User: What is the target?

Reply: It is a Bacteroidota protein containing a PadR transcription regulator N-terminal domain; the sequence may cover only one domain.

User: Where does my 64-residue minibinder sit on it?

Target: MSTKNYETELLTAWEETYKKGQLSFWMLLSINSQSRYVEEIQDSIKELTNGYIDCEHQSIYRSLRKFHKLEIVDFELKPGQKGPDRKYYFLTKLGKKLLQEFTARNINIFYDKKIKNLLKEITS

Starting binder: SSPRAKKIVKFFKENGIYNPFQFFFALLLLLREGRKSGNAEKARKMAAELMKEYQKLMYGDDDD

Here is the predicted structure of the unmutated complex.
Amino acid sequence: MSTKNYETELLTAWEETYKKGQLSFWMLLSINSQSRYVEEIQDSIKELTNGYIDCEHQSIYRSLRKFHKLEIVDFELKPGQKGPDRKYYFLTKLGKKLLQEFTARNINIFYDKKIKNLLKEITS
Amino acid sequence: SSPRAKKIVKFFKENGIYNPFQFFFALLLLLREGRKSGNAEKARKMAAELMKEYQKLMYGDDDD
Repeated sequence: MSTKNYETELLTAWEETYKKGQLSFWMLLSINSQSRYVEEIQDSIKELTNGYIDCEHQSIYRSLRKFHKLEIVDFELKPGQKGPDRKYYFLTKLGKKLLQEFTARNINIFYDKKIKNLLKEITS
Repeated sequence: SSPRAKKIVKFFKENGIYNPFQFFFALLLLLREGRKSGNAEKARKMAAELMKEYQKLMYGDDDD
């Protein structure tokens, strides 16, 4: 394995750490407007991030279990179109409130005109 | 190292975009803007440069 290949692997690992820091937000956002089962949550995160965050089912399930214990998410068993019933996850009232507060604290800065103009300038 | 990338990271920091979540979110928005404007490759290249500069700021080159 070459030195450049090893350095690329290290940089990729650092980037994956930052992607994991994003998972909670995108997961909760993916079920904010409708309930979803795990595969649909995975697909929604990928779509919302234009393919940049492609999480494994295990990571999503682990986060859902944690947030379920915290009463931030809940689920309902529904029949799938084919096969067994599936857990469809949704945000509780607490979950919606916390997502709104998180968005206000961490996301709303990106609606600032100076920030929006910079992002457009960088890409033009 | 890119002088433009250093200036952009400094500008983000000065405007309250400093924590790792916000920084990575900024990169996702940059990539989205590049796709919308037909400049996806330019956006990807700049995002990689910004990630590298941010990592230096947070975890390396303390005197930079």

Reply: The site is mostly helical. The binder's second helix lies against target Tyr18, Phe25, Trp26, Tyr52 and Phe110, while its first covers target Ile115, Leu118 and Ile122. All structures and binding effects here are computed judgments of a modelled interface, not measurements.

User: What does p.Phe12Leu/p.Phe24Ser do to the binder?

Reply: This candidate is predicted to bind worse than the start, which remains the reference, our best design so far. Binder Leu12 still meets target Leu118. Binder Ser24 keeps target Tyr18 and hydrogen-bonds to target Gln22, but loses Lys19. Either smaller side chain may bury less surface.

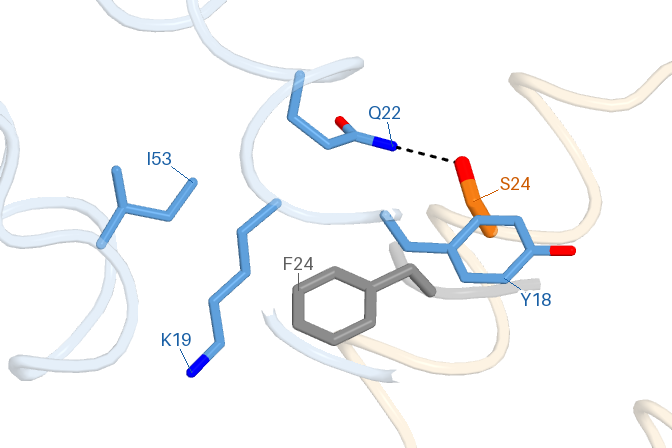
Binder p.Phe24Ser beside target Tyr18, Lys19 and Gln22, with the old side chain gray, the new orange and target residues blue. Each close-up shows one of several predicted models, with close polar atoms joined by dashes; some don't hold up in repeat predictions, and the text doesn't count them.

User: And p.Arg32Met/p.Ser37Gln?

Reply: It scores above the reference and replaces it. Both original helix 2 residues only grazed the target. Now Met32 rests against target Thr49 and Asn50, while Gln37 hydrogen-bonds to target Thr123 and the backbone of Lys120 and Ser124. Nonpolar packing and glutamine's longer reach may both contribute.

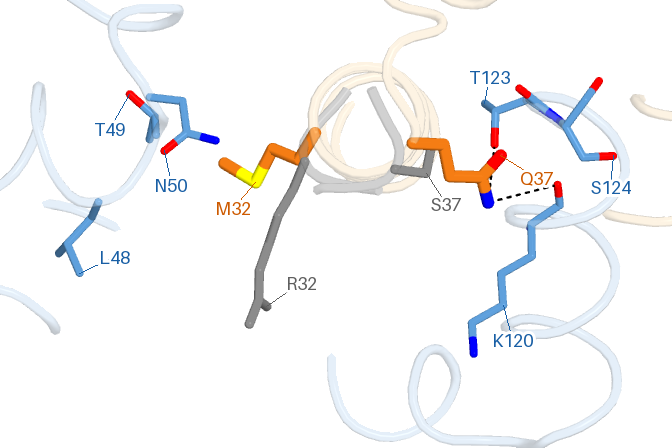
Binder p.Arg32Met/p.Ser37Gln with target Thr49, Asn50, Lys120, Thr123 and Ser124.

User: What about p.Asn15Trp/p.Phe21Asn?

Reply: Predicted binding is far worse, with no reliable placement. In the reference, binder Asn15 hydrogen-bonds to target Lys114, and binder Phe21 nestles among target Phe25, Phe102 and Ile107. Asparagine probably suits that oily pocket poorly, though the bulky tryptophan could also matter.

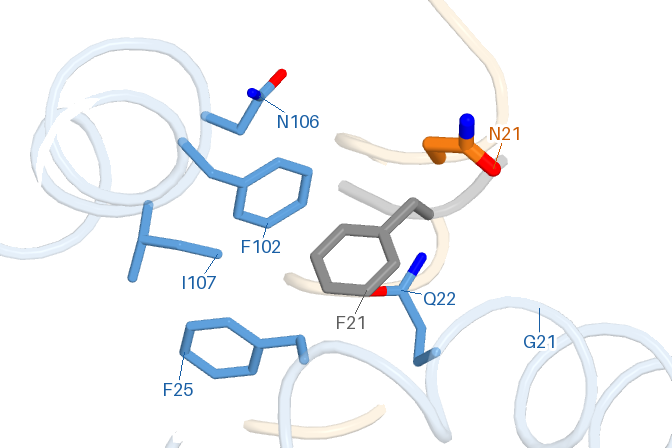
Binder p.Phe21Asn with target Phe25, Phe102 and Ile107.

User: How does p.Phe11Met/p.Phe24Asn fare?

Reply: It scores about level with the reference, which stays. Binder Met11 preserves contact with target Leu118, while Asn24 retains target Tyr18 but loses Trp14 and Gln22. Neither binder ring appears essential.

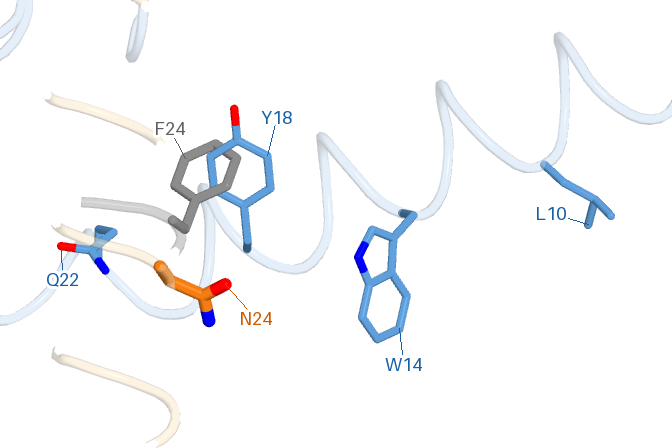
Binder p.Phe24Asn with target Trp14, Tyr18 and Gln22.

User: And p.Gln22Leu/p.Arg35Ile?

Reply: This falls far below the reference, and its position is uncertain. Binder Gln22 normally touches target Asn106, and binder Arg35 hydrogen-bonds to target Tyr52 and the Asn50 backbone. Hydrocarbon side chains cannot form such bonds, which may explain the drop.

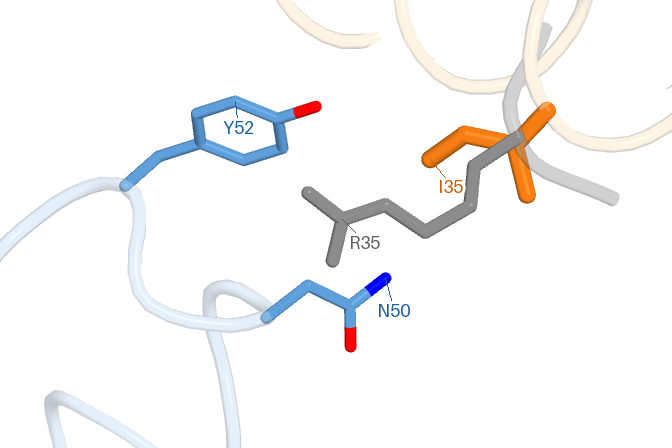
Binder p.Arg35Ile, overlaid on the reference pose, with target Asn50 and Tyr52.

User: What happens with p.Phe21Leu/p.Ala26Gly?

Reply: It is predicted to bind far worse, without a dependable arrangement. Leucine may underfill the pocket holding binder Phe21. Glycine removes the methyl group touching target Phe110 and could loosen helix 2.

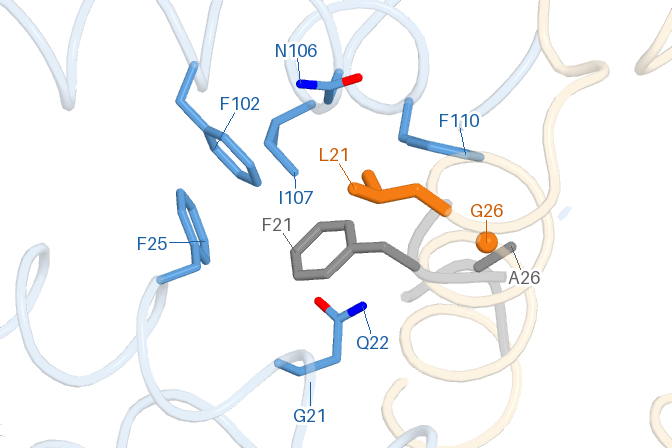
Binder p.Phe21Leu/p.Ala26Gly with target Phe25, Phe102 and Phe110.

User: And p.Phe25Leu/p.Met32Ile?

Reply: The candidate scores far below the reference and cannot be placed confidently. Binder Phe25 ordinarily meets target Phe25, Trp26, Ile107 and Phe110, while binder Met32 reaches target Thr49 and Asn50. Shorter, branched replacements may fit these surfaces poorly despite being hydrophobic.

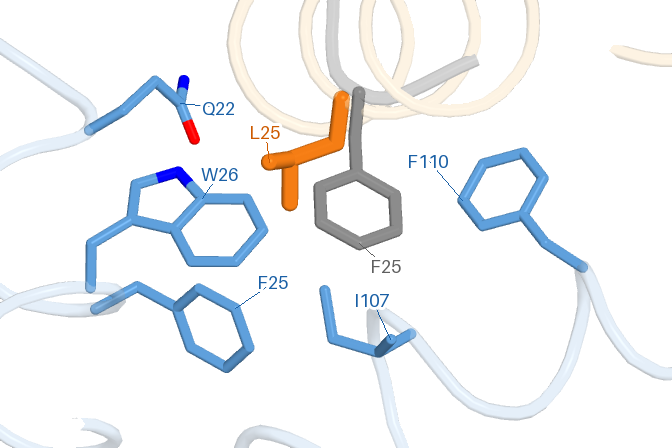
Binder p.Phe25Leu with target Phe25, Trp26 and Phe110.

User: What of p.Arg4Phe/p.Lys52Asn?

Reply: Binding is predicted to be far worse, with no trustworthy pose. Binder Arg4, in helix 1, only brushes target Glu121 and Ile122, and binder Lys52, in helix 3, has no consistent partner, so the contacts leave this unexplained.

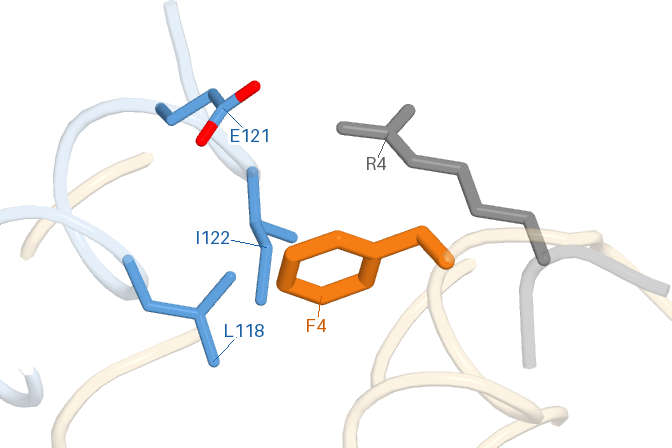
Binder p.Arg4Phe, overlaid on the reference pose, with target Glu121 and Ile122.

User: And p.Phe25Tyr/p.Ala26Gln?

Reply: It scores far below the reference, its docking unresolved. Both binder positions face target Phe110 in the reference. Added bulk and polar groups may be hard to bury in this hydrophobic patch.

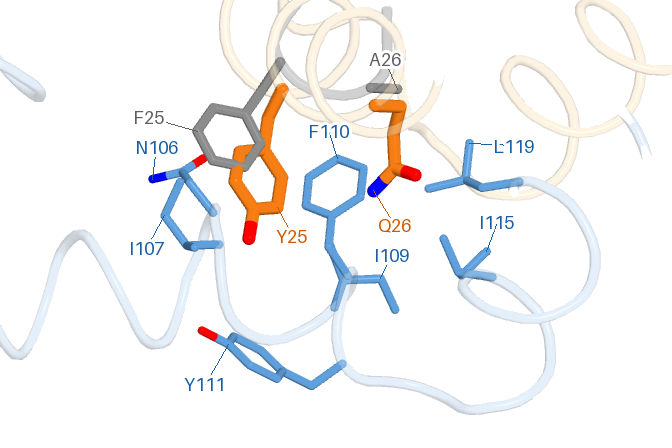
Binder p.Phe25Tyr/p.Ala26Gln, overlaid on the reference pose, with target Ile107 and Phe110.

User: How about p.Phe24Met/p.Gly34Ser?

Reply: This pair is predicted to bind far worse. Binder Met24 keeps target Tyr18 but loses Trp14 and Gln22; binder Ser34 settles against target Thr123; and binder Arg35 loses its hydrogen bond to target Tyr52. Asparagine at 24 sheds the same contacts as methionine without a net penalty, so those losses alone seem insufficient.

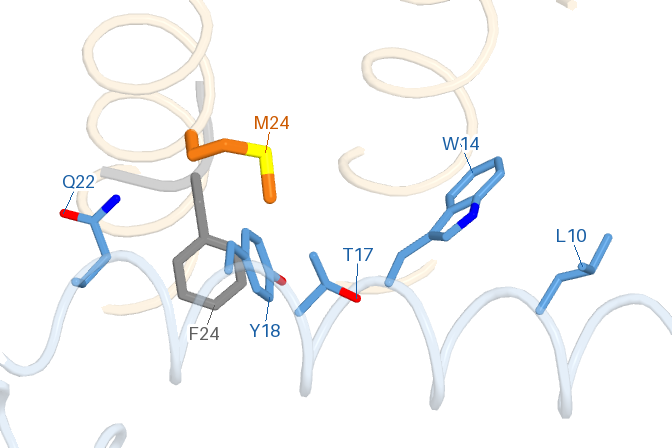
Binder p.Phe24Met with target Trp14, Tyr18 and Gln22.

User: And p.Phe24Ser/p.Phe25Met?

Reply: It is predicted to bind better and becomes the reference. Binder Ser24 gives up target Trp14 but hydrogen-bonds to target Gln22. Binder Met25 retains target Phe25, Trp26, Ile107 and Phe110, perhaps because its flexible chain molds to them. Serine's earlier setback alongside p.Phe12Leu suggests the accompanying substitution matters.

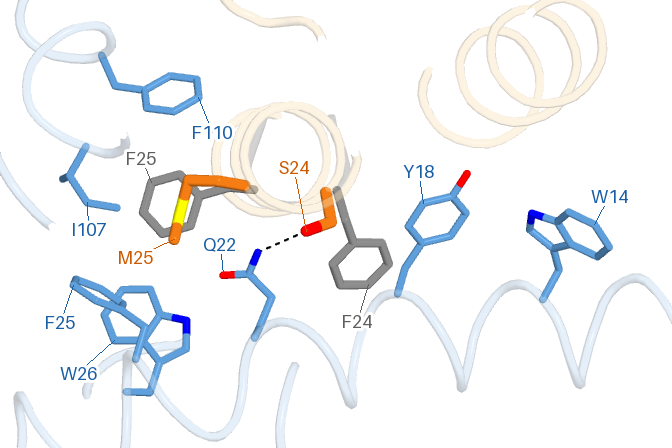
Binder p.Phe24Ser/p.Phe25Met with target Gln22, Phe25, Trp26 and Phe110.

User: What does p.Ser24Ile/p.Leu28Val do?

Reply: It scores far below the reference, with no convincing placement. Isoleucine cannot make serine's hydrogen bond to target Gln22, and valine may fall short of target Trp26 and Tyr52. Both also branch near the backbone, which helices tend to disfavor.

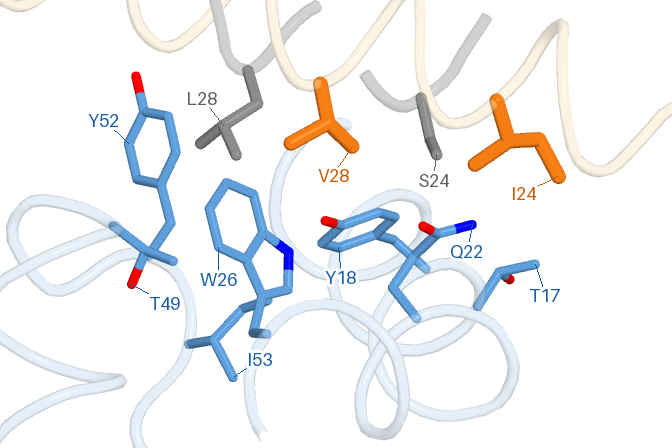
Binder p.Ser24Ile/p.Leu28Val with target Gln22, Trp26 and Tyr52.

User: And p.Leu31Lys/p.Met46Ile/p.Ala48Asp?

Reply: Predicted binding is better, so all three enter the reference. Binder Lys31 preserves leucine's packing and backbone hydrogen bond with target Tyr52. In helix 3, Ile46 sits against target Ile122, which methionine only skimmed, while Asp48, like alanine, has no stable target contact. The closer packing may help, but its effect is not isolated.

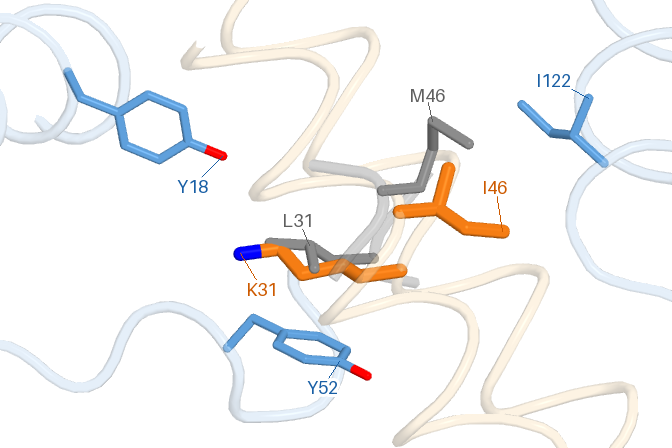
Binder p.Leu31Lys/p.Met46Ile with target Tyr52 and Ile122.

User: What about p.Phe11Lys/p.Arg35Gln?

Reply: This candidate scores above the reference and takes its place. Binder Lys11 still touches target Leu118, plausibly through its hydrocarbon stem. Binder Gln35 stays against target Tyr52 and hydrogen-bonds to target Asn50, whose backbone arginine engaged. These modest changes do not clearly explain the gain.

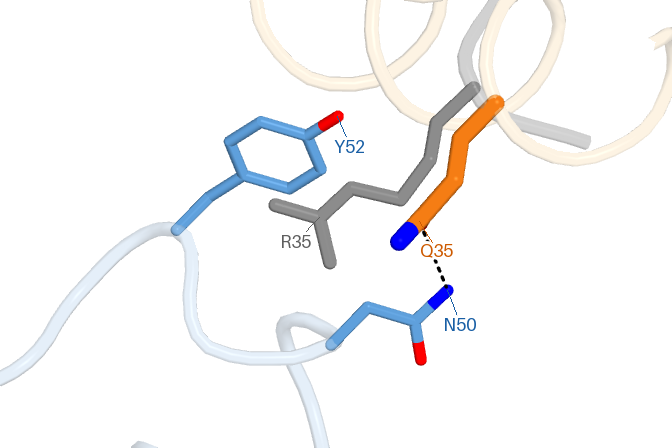
Binder p.Arg35Gln with target Asn50 and Tyr52.

User: And p.Pro20Lys/p.Lys31Met?

Reply: It is predicted to bind worse. Binder Met31 maintains the contacts with target Tyr52, but Lys20 loses proline's contacts with target Glu16 and Tyr18. Binder Phe21 also loses its backbone hydrogen bond to target Glu15, suggesting that rigid proline positions the start of helix 2.

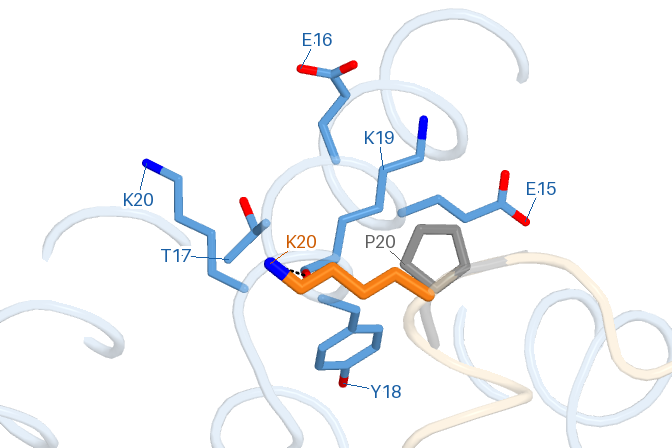
Binder p.Pro20Lys with target Glu15, Glu16 and Tyr18.

User: How does p.Met25Phe/p.Tyr54Arg compare?

Reply: Predicted binding is essentially unchanged, and the reference stands. Binder Phe25 adds target Ile107 to methionine's partners, while Arg54 loses tyrosine's contact with target Tyr18. The effects may cancel, or both may be small.

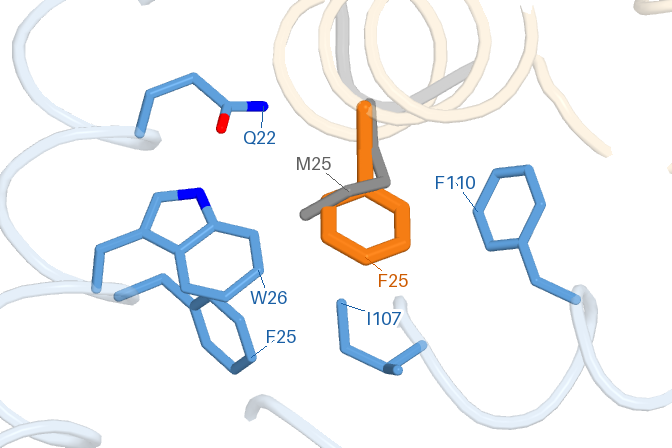
Binder p.Met25Phe with target Phe25, Trp26, Ile107 and Phe110.

User: And p.Phe12Trp/p.Asn19Val?

Reply: That scores far below the reference. Binder Trp12 keeps target Leu119 and Ile122 but loses Leu118. In the binder's loop, Val19 still touches target Glu15 but lacks asparagine's hydrogen bond to target Asn106. Either the larger ring or the missing bond could be responsible.

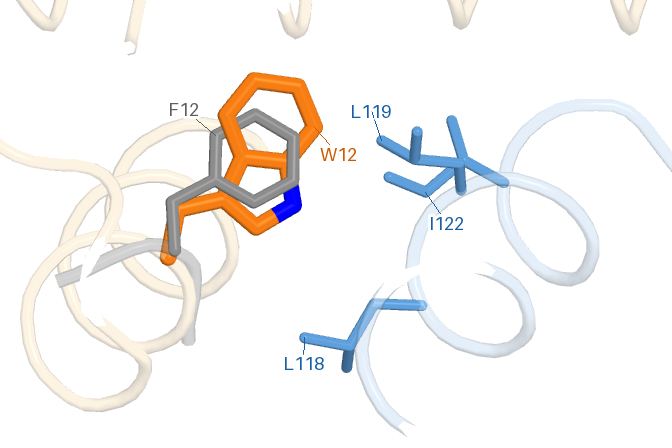
Binder p.Phe12Trp with target Leu118, Leu119 and Ile122.

User: Which design comes out best?

Reply: The one carrying p.Phe11Lys/p.Phe24Ser/p.Phe25Met/p.Leu31Lys/p.Arg32Met/p.Arg35Gln/p.Ser37Gln/p.Met46Ile/p.Ala48Asp. It is predicted to bind far better than the start, with a confidently modelled interface.

Final binder: SSPRAKKIVKKFKENGIYNPFQFSMALLLLKMEGQKQGNAEKARKIADELMKEYQKLMYGDDDD

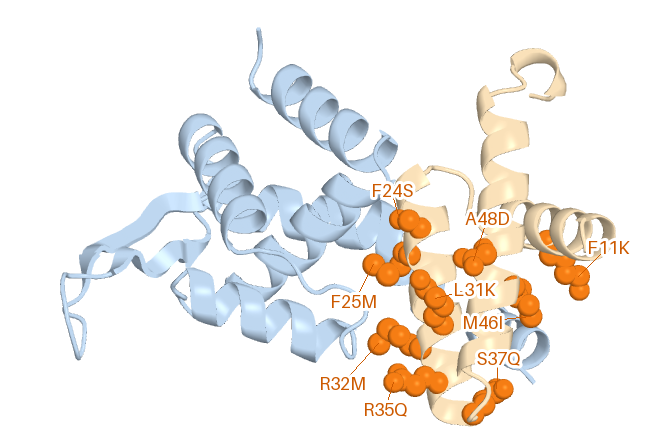
The final complex, with the target pale blue, the binder pale orange and substituted side chains as orange spheres.

User: So what does this target want from a binder?

Reply: The predictions favor a hydrophobic face on helix 2: Phe21 in the pocket around target Phe102, methionine or phenylalanine at 25, small Ala26 against target Phe110, and Leu28 against target Trp26 and Tyr52. Binder Pro20 and Met32 flank that face, while binder Phe12 and Ile46 cover target Ile122.

Around this core, they favor hydrogen bonds from binder Asn19 and Gln22 to target Asn106, Ser24 to target Gln22, Gln35 to target Asn50, and Gln37 to the target's C-terminal end. Lysine is accommodated at binder positions 11 and 31.

They disfavor candidates that shrink binder Phe21, put polar bulk at 25 and 26, or introduce branched aliphatic side chains along helix 2. Because the substitutions come in groups, each single-position preference remains an inference.